# Reviewing a minibinder interface on a putative TetR-family regulator

This site posed a problem of mixed chemistry. On the target, a putative TetR-family transcription regulator from Heliobacteriaceae, helices bearing leucine, isoleucine, methionine and phenylalanine lay beside charged side chains and exposed hydrogen-bonding groups. A binder had to cover the greasy surface without leaving the polar groups cut off from water and short of partners.

Target sequence: MTDLCGSERRDMFKAAAMELACQYGYEGATIKRIAQKCGVTVGTIYHYFENKEELFREALRERTFTTVLKKLIGEIEEKPIDEGLFQVATGFVGFLRERRNLISILVSEGLHNGEFGSLFADIVRQNTELMKSYFDRKIAAGELAPIDSRIAVQMFFGHFFTAYLHKERMQMEHLPPLDEAFVRGSIALLLHSWRQP

Starting minibinder, 91 residues: GPDYLDDPRVRAAIARLGDLRALVDRLEERARASGDEGARRRARSARVELHFKANFYLFRILADNPDATPEQSQALQRVFFDLFVRAFDDS

The predicted pose of the binder on its target:
Amino acid sequence: MTDLCGSERRDMFKAAAMELACQYGYEGATIKRIAQKCGVTVGTIYHYFENKEELFREALRERTFTTVLKKLIGEIEEKPIDEGLFQVATGFVGFLRERRNLISILVSEGLHNGEFGSLFADIVRQNTELMKSYFDRKIAAGELAPIDSRIAVQMFFGHFFTAYLHKERMQMEHLPPLDEAFVRGSIALLLHSWRQP
Amino acid sequence: GPDYLDDPRVRAAIARLGDLRALVDRLEERARASGDEGARRRARSARVELHFKANFYLFRILADNPDATPEQSQALQRVFFDLFVRAFDDS
Repeated sequence: MTDLCGSERRDMFKAAAMELACQYGYEGATIKRIAQKCGVTVGTIYHYFENKEELFREALRERTFTTVLKKLIGEIEEKPIDEGLFQVATGFVGFLRERRNLISILVSEGLHNGEFGSLFADIVRQNTELMKSYFDRKIAAGELAPIDSRIAVQMFFGHFFTAYLHKERMQMEHLPPLDEAFVRGSIALLLHSWRQP
Repeated sequence: GPDYLDDPRVRAAIARLGDLRALVDRLEERARASGDEGARRRARSARVELHFKANFYLFRILADNPDATPEQSQALQRVFFDLFVRAFDDS
């Protein structure tokens, strides 16, 4: 029980932390509240995590798009670039929709807390490196012109994140819906810029 | 250099984003100098706003100019990328 409970306890503490951060903000999700929610002592939490930042960093790392992106890149490697980008964009939008609590925390706390913004930046950097590598391989294969892949990643993820926030979180109803046609149209505009002539 | 679209509306958008970037740079400098948490929040908020505005305007320009050459579109993308200035990865 104790060894099996150890892994399950870490997961329980991370889930409670994220839930409390959604409810009370990052500052309000104290180790004390996490311990209370989980029915353990503060000392028990510190047995598993050195501090609150480590707990949240580990929780965020496990709940990011990075895991999904690694899987998608493996699946799309041999597909035409337009279909590959469509699957990544669709996966990204689906992730944003499914992880409402995480996105709420990132938007609200990233603006108000530099420590939390730093944690978010690490996640973004990992996703950027994975996607940049994918673009670089497509450039080397001649599927894309020799564009700046850092710029490509920024335009790609930045666009869909912005569209999600505007259309689905801010409910700007006059904007077109974030649907398959929008995703395909966006990719077509980008590929017009990035394809070999 | 103006390797991008020769359109007054595009030039105005780029100029406006350049002004916003300069403001964000000043806010970030003041935040570093002061150490004030309120200043850091304002600078971060402004940087995020610049990021979203640049992405929004770029895609509006691309959508409104389907006849742009790949070279013109790439040049525009580089201009907008430089205005973001490493939002999350170079610092």

All structures and outcomes here were computed, so the rankings describe predicted interface quality and rest on no experiment.

Residues numbered above 100 belong to the target, and all others to the binder. The starting design met the target through its second and third helices and the loop between them. Each variant was made from the running best, initially the starting design, and compared with it.

## The two contact helices

Variant 1 combined Ser45Arg with Phe81His and came out behind in the prediction. Ser45, on helix 2, had only grazed the target's Leu111, whereas Phe81, on helix 3, had rested against Arg150 and Ile151. The variant had no reliable modelled position on the target, so its new contacts could not be read. Histidine is smaller and more polar than phenylalanine and may have covered that surface poorly, but this pair could not assign the loss to either swap.

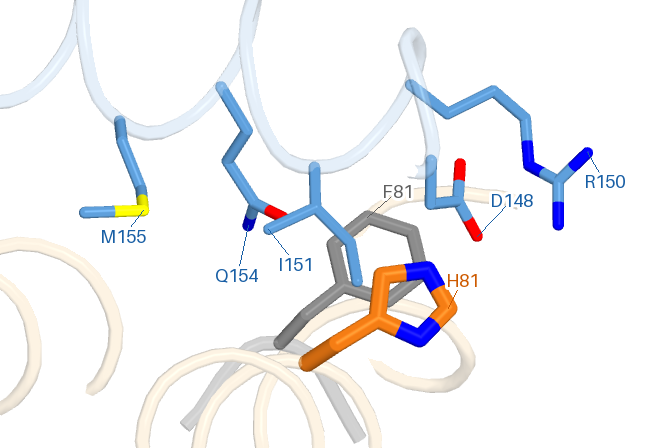
Phe81His, with the old side chain in gray, the new one in orange and target residues Asp148, Arg150, Ile151, Gln154 and Met155 in blue. Throughout, dashed lines are the polar contacts of just the one model drawn; a bond that most other predictions lack is treated as absent in the text.

Ala63Val and Asp90Gln, in variant 2, also came out behind. Ala63 had sat at the end of helix 2, just within reach of the target's Leu189, and Asp90 on helix 3 had no lasting partner. No dependable complex emerged, and such sparse starting contacts did not explain why.

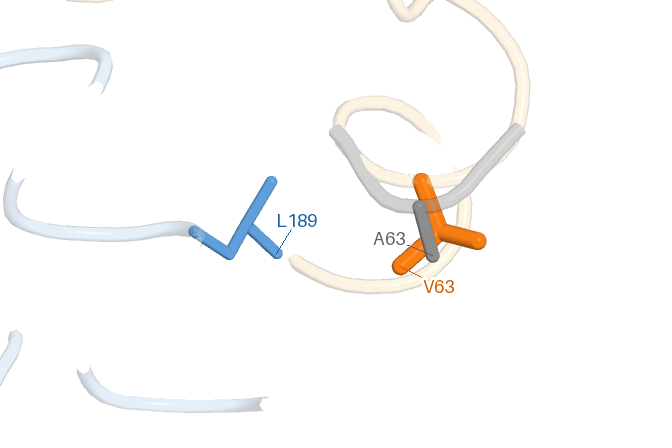
Ala63Val beside the target's Leu189.

With Phe59Gln and Pro70Glu, variant 3 fell behind in the prediction. Phe59 had lain against the target's His159 and Leu190, and Pro70 had met Ser193 from the start of helix 3. The new placement was uncertain. A polar amide may have been a poor neighbour for leucine, or losing the rigid proline may have loosened the start of the helix.

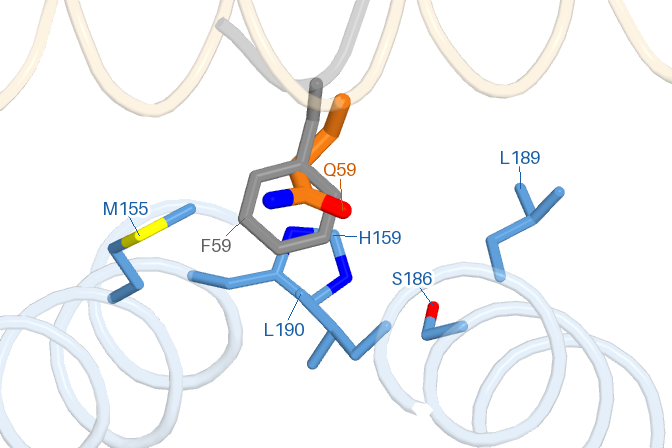
Phe59Gln among target residues Met155, His159, Ser186, Leu189 and Leu190.

Variant 4 carried Phe81His alone and came out behind. This swap was therefore enough to leave the binder without a convincing fit. The likely reason was that Ile151 and the hydrocarbon stem of Arg150 suited a fully nonpolar ring, while histidine's ring nitrogens need water or hydrogen-bond partners.

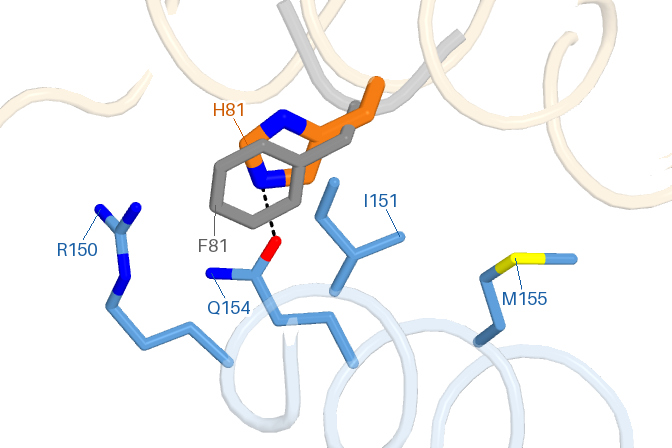
Phe81His facing the target's Arg150, Ile151, Gln154 and Met155.

## The polar contacts around the target's Ser193

The prediction put variant 5, Gln74Asp with Gln77Met, behind the running best. On helix 3, Gln74 had touched Ile147 and hydrogen-bonded to the backbone of Ser193. One turn along, Gln77 had leaned on Met155 and hydrogen-bonded to Ser193 and Trp194. The new contacts were unresolved, but chemistry suggested a cost for each swap: aspartate is shorter and lacks a hydrogen-bond donor, and methionine offers similar reach without the amide.

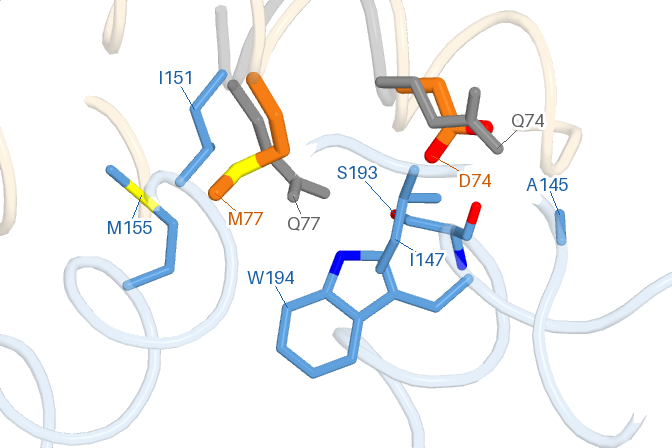
Gln77Met and Gln74Asp laid onto the earlier design's pose, near target residues Ile147, Met155, Ser193 and Trp194.

Variant 6 paired Thr69Ser with Gln74Ser and came out behind as well. Thr69, in the loop, had made only glancing contact with the target's His192, so Gln74 seemed the greater loss. Serine was probably too short to reach both Ile147 and the Ser193 backbone, although the modelled complex was too uncertain to confirm this.

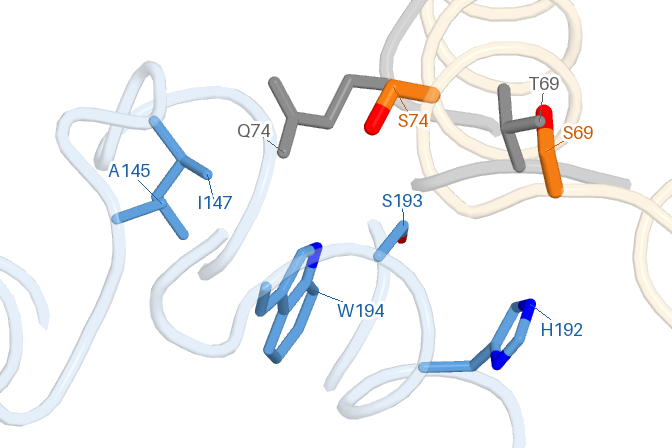
Gln74Ser and Thr69Ser with the target's Ala145, Ile147, His192, Ser193 and Trp194.

Phe52Glu and Gln77Asn left variant 7 behind in the prediction. Phe52, on helix 2, had covered the target's Phe161, Thr162 and Leu165, a largely nonpolar patch where a carboxylate would be costly to bury. Asparagine kept the amide at position 77 but drew it back by one carbon. Either change could have accounted for the lack of a settled binding mode.

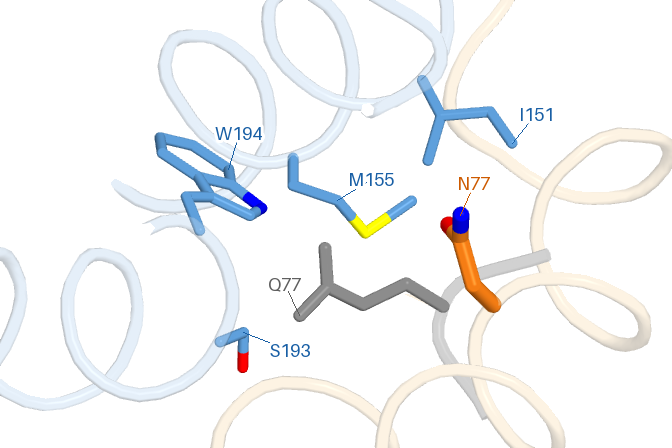
Gln77Asn superimposed on the earlier design's pose, with target residues Ile151, Met155, Ser193 and Trp194.

Variant 8, Gln77Tyr plus Arg78Asn, came out behind. Arg78 had formed a salt bridge with the target's Asp148 while lying along Ile151, and a short, neutral asparagine was unlikely to replace it. Tyrosine also put a bulky ring where Gln77 had made its hydrogen bonds. Both explanations remained inferences, since the variant could not be placed with confidence.

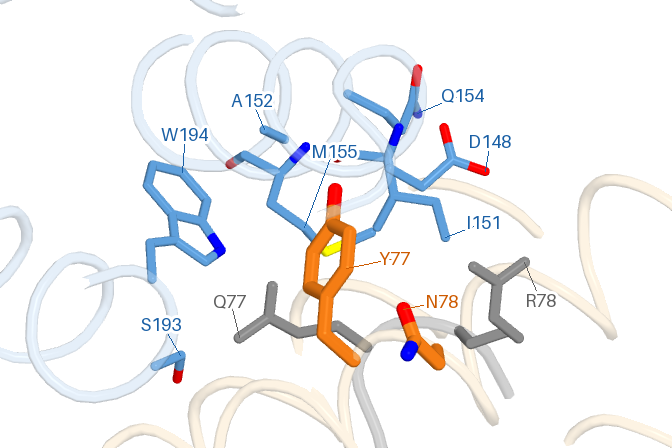
Gln77Tyr and Arg78Asn laid onto the earlier design's pose, near the target's Asp148, Ile151, Met155, Ser193 and Trp194.

In variant 9, Phe56Asn and Gln77Asp together came out behind the running best. Phe56, on helix 2, had merely brushed the target's His166, while Gln77 had been closely engaged. Without a trustworthy arrangement to inspect, the more plausible cause was the short, charged aspartate beside Met155, though the swaps were not separated.

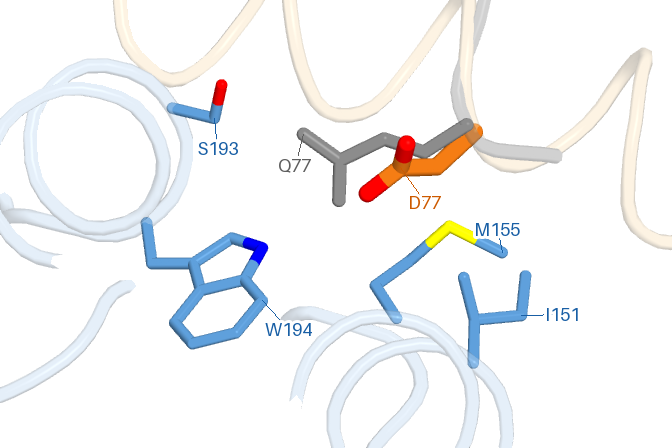
Gln77Asp overlaid on the earlier design's pose, beside target residues Ile151, Met155, Ser193 and Trp194.

## The nonpolar patches and their borders

Variant 10 joined Ser45Arg to Phe59Met and came out ahead in the prediction. Met59 retained the contacts with His159 and Leu190 and also reached the target's Leu189. A flexible, nonpolar chain may have followed this leucine surface better than either the rigid phenylalanine or the polar glutamine of variant 3. Arg45 found no consistent partner, so the contacts pointed toward Met59 without isolating it. Both swaps were carried forward in the new running best.

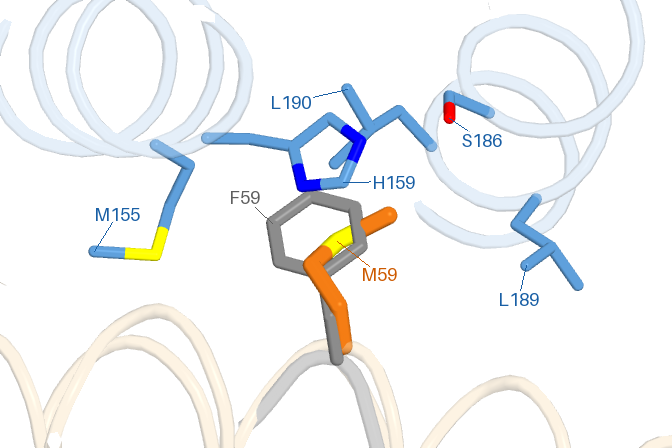
Phe59Met among the target's Met155, His159, Ser186, Leu189 and Leu190.

The single swap Phe81Asp put variant 11 far behind. In the running best, Phe81 had spanned Arg150, Ile151 and Gln154, and with aspartate the binder had no credible position. A nearby target arginine was evidently not enough to make an acid suitable. As with histidine, the result suggested that this position depended on broad nonpolar contact.

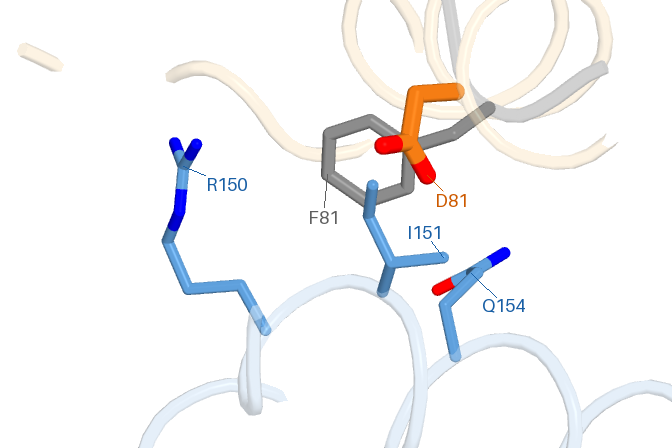
Phe81Asp laid onto the earlier design's pose, facing target residues Arg150, Ile151 and Gln154.

Variant 12 repeated Gln77Tyr and Arg78Asn on the updated running best and came out far behind in the prediction. Arg78 had sat close to the like charge of the target's Arg150, so removing it might have eased some repulsion. Any such relief was apparently outweighed by giving up the Asp148 salt bridge, the Gln77 hydrogen bonds, or both. The complex was again poorly defined.

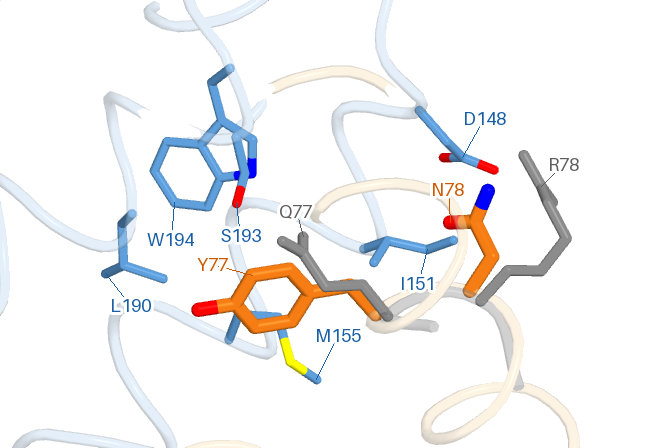
Gln77Tyr and Arg78Asn superimposed on the earlier design's pose, with the target's Asp148, Ile151, Met155, Leu190, Ser193 and Trp194.

Phe52Gln and Leu62His, in variant 13, likewise came out far behind. Leu62 had only skimmed Leu189 and Ser193, whereas Phe52 had still covered Phe161, Thr162 and Leu165. No reliable fit remained. Glutamine is uncharged, so this result and variant 7 together hinted that losing the ring mattered in itself, although each included a second swap.

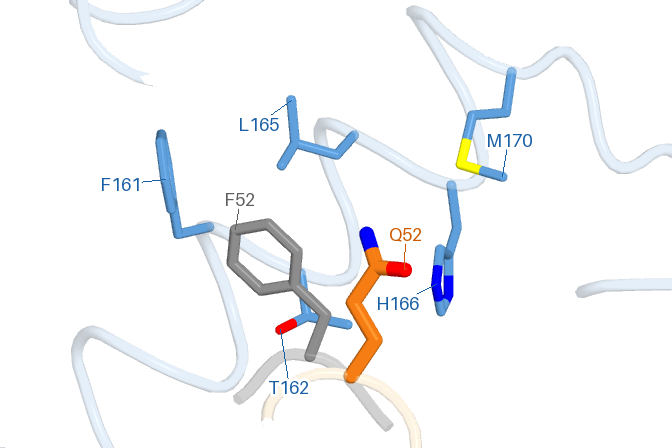
Phe52Gln overlaid on the earlier design's pose, near target residues Phe161, Thr162, Leu165, His166 and Met170.

Variant 14 made one swap, Phe56Ser, and came out ahead in the prediction. In the running best, Phe56 had pressed against the target's His166 and Leu175, while serine held no regular contact. Elsewhere, Arg45 gained a hydrogen bond to the backbone of Ser108, and Asn55 gained one to the backbone of Met155. Phe52 lost its contact with Leu165, as did Asn55 with Gly158. Removing the bulky ring may have let helix 2 settle differently against the target. Ser56 joined the running best.

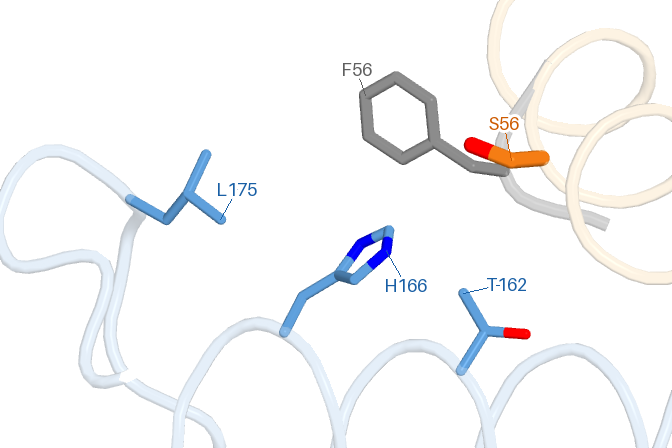
Phe56Ser with the target's Thr162, His166 and Leu175.

With Leu62Val and Phe81Tyr, variant 15 came out far behind. Leu62 had by then rested on Leu189, but the shorter valine only just reached that residue and Ser193. Tyr81 met Ile151 as phenylalanine had, and Asn55 traded its hydrogen bond to Met155 for contact with Gly158. Looser packing at position 62, valine's lower preference for helices or an awkwardly placed tyrosine hydroxyl could each have contributed. The modest contact changes did not fully explain so large a drop.

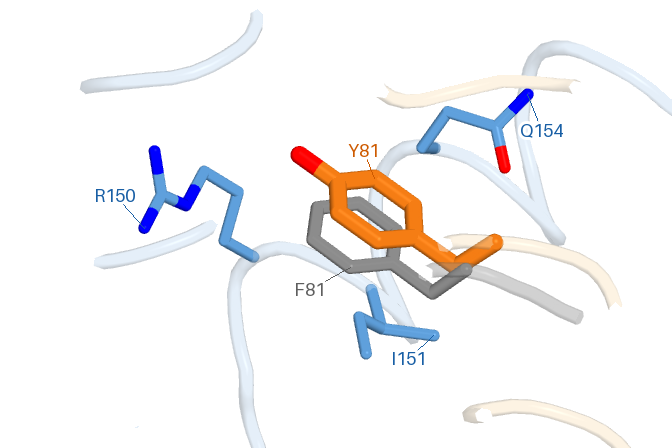
Phe81Tyr beside target residues Arg150, Ile151 and Gln154.

## The connecting loop and its flanking helices

Ala68Leu and Val85Phe brought variant 16 out ahead in the prediction. In the loop, the backbone hydrogen bond from position 68 moved from the target's His192 to Arg195, and the backbone of Pro66 took up His192. Any benefit from leucine therefore probably came through the shape of the loop. On helix 3, Phe85 reached Gln154, where the smaller valine had lacked a steady partner.

Along helix 2, Val48 gained contact with Gly110 and Phe52 with Thr162, while the hydrogen bonds that Arg45 and Asn55 had acquired in variant 14 disappeared. Neither swap could be credited separately, and both were carried forward.

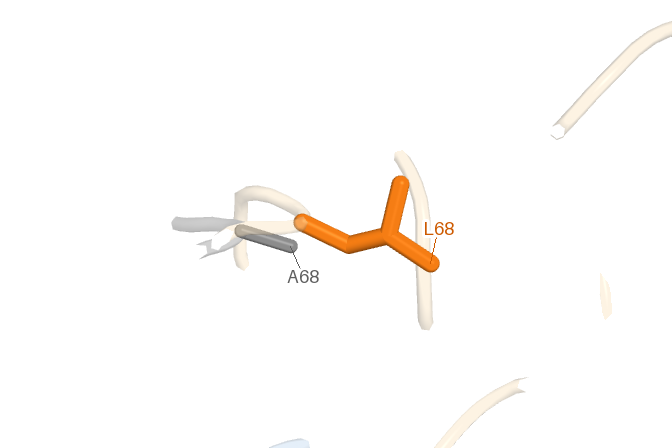
Ala68Leu, with no target residue close enough to be drawn.

Variant 17, Asn55Met with Gln77Tyr, came out far behind the running best. Asn55 had lain loosely over Met155, Gly158, His159 and Thr162, where a longer methionine might have been crowded. Tyrosine again replaced the amide that had bonded to Ser193 and Trp194. The binder's placement became unreliable, as in every variant that changed Gln77, which made that swap the stronger suspect.

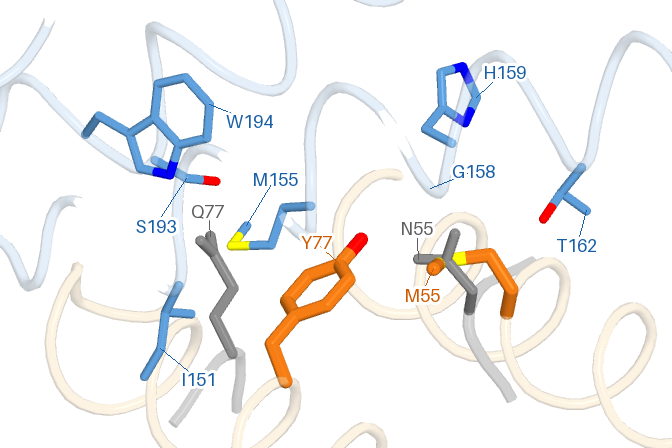
Gln77Tyr and Asn55Met with the target's Met155, Gly158, His159, Thr162, Ser193 and Trp194.

Ala63Val and Phe81Tyr, combined in variant 18, came out behind in the prediction. Ala63 had nestled against Leu189, which the larger valine touched only lightly. Tyr81 kept Ile151 and Gln154 but lost Arg150. The loop's backbone hydrogen bonds from Pro66 and Leu68 also vanished, along with the contact between Arg44 and the target's His112. A branched residue at the end of helix 2 may have displaced the loop, or the added hydroxyl may have shifted helix 3.

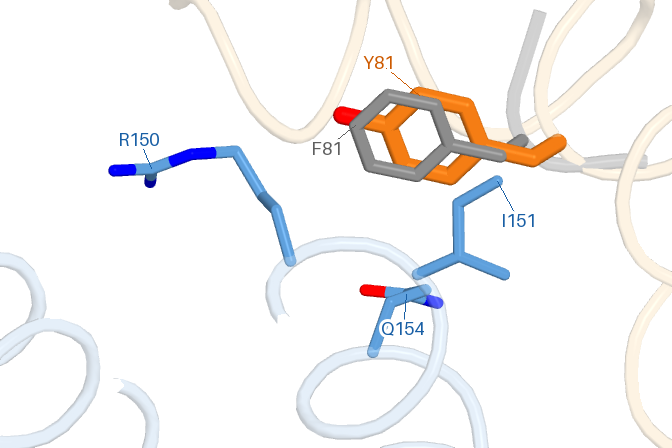
Phe81Tyr facing the target's Arg150, Ile151 and Gln154.

## The interface as a whole

The best design overall was variant 16, which carried Ser45Arg, Phe56Ser, Phe59Met, Ala68Leu and Val85Phe. It came out far ahead of the starting design in the prediction, with a confidently modelled interface.

Its sequence: GPDYLDDPRVRAAIARLGDLRALVDRLEERARASGDEGARRRARRARVELHFKANSYLMRILADNPDLTPEQSQALQRVFFDLFFRAFDDS

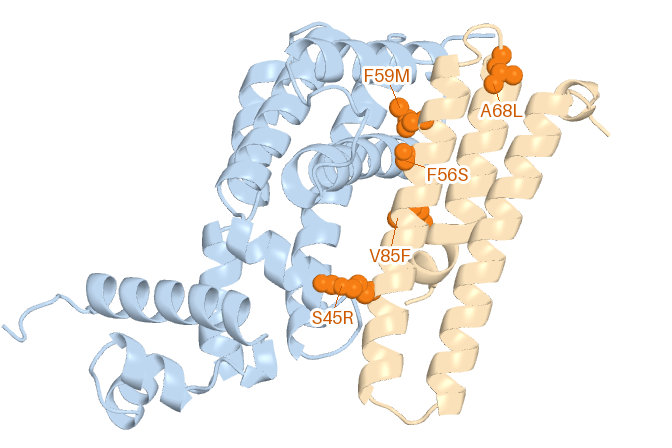
The whole final complex, with the target in pale blue, the binder in pale orange and the side chains that differ from the start as orange spheres.

The predictions favored nonpolar side chains over the target's greasy patches: phenylalanine at binder position 52 against Phe161 and Leu165, methionine at 59 against His159, Leu189 and Leu190, and phenylalanine at 81 across Arg150, Ile151 and Gln154. Leucine at 62 and a small alanine at 63 completed the cover of Leu189. Phenylalanine at 85 and leucine at 68 were favored as a pair, alongside loop backbone bonds to His192 and Arg195.

For the polar groups, the predictions favored long side chains, with glutamine at 74 and 77 reaching the Ser193 and Trp194 region and arginine at 78 pairing with Asp148. That evidence came entirely from paired swaps. Single swaps supported keeping phenylalanine at 81 over histidine or aspartate, and choosing a small serine over phenylalanine at 56. With less certainty, the predictions favored avoiding polar residues at 52 and 59, valine at 62 and 63, tyrosine at 81, and shorter, bulkier or nonpolar replacements for Gln77.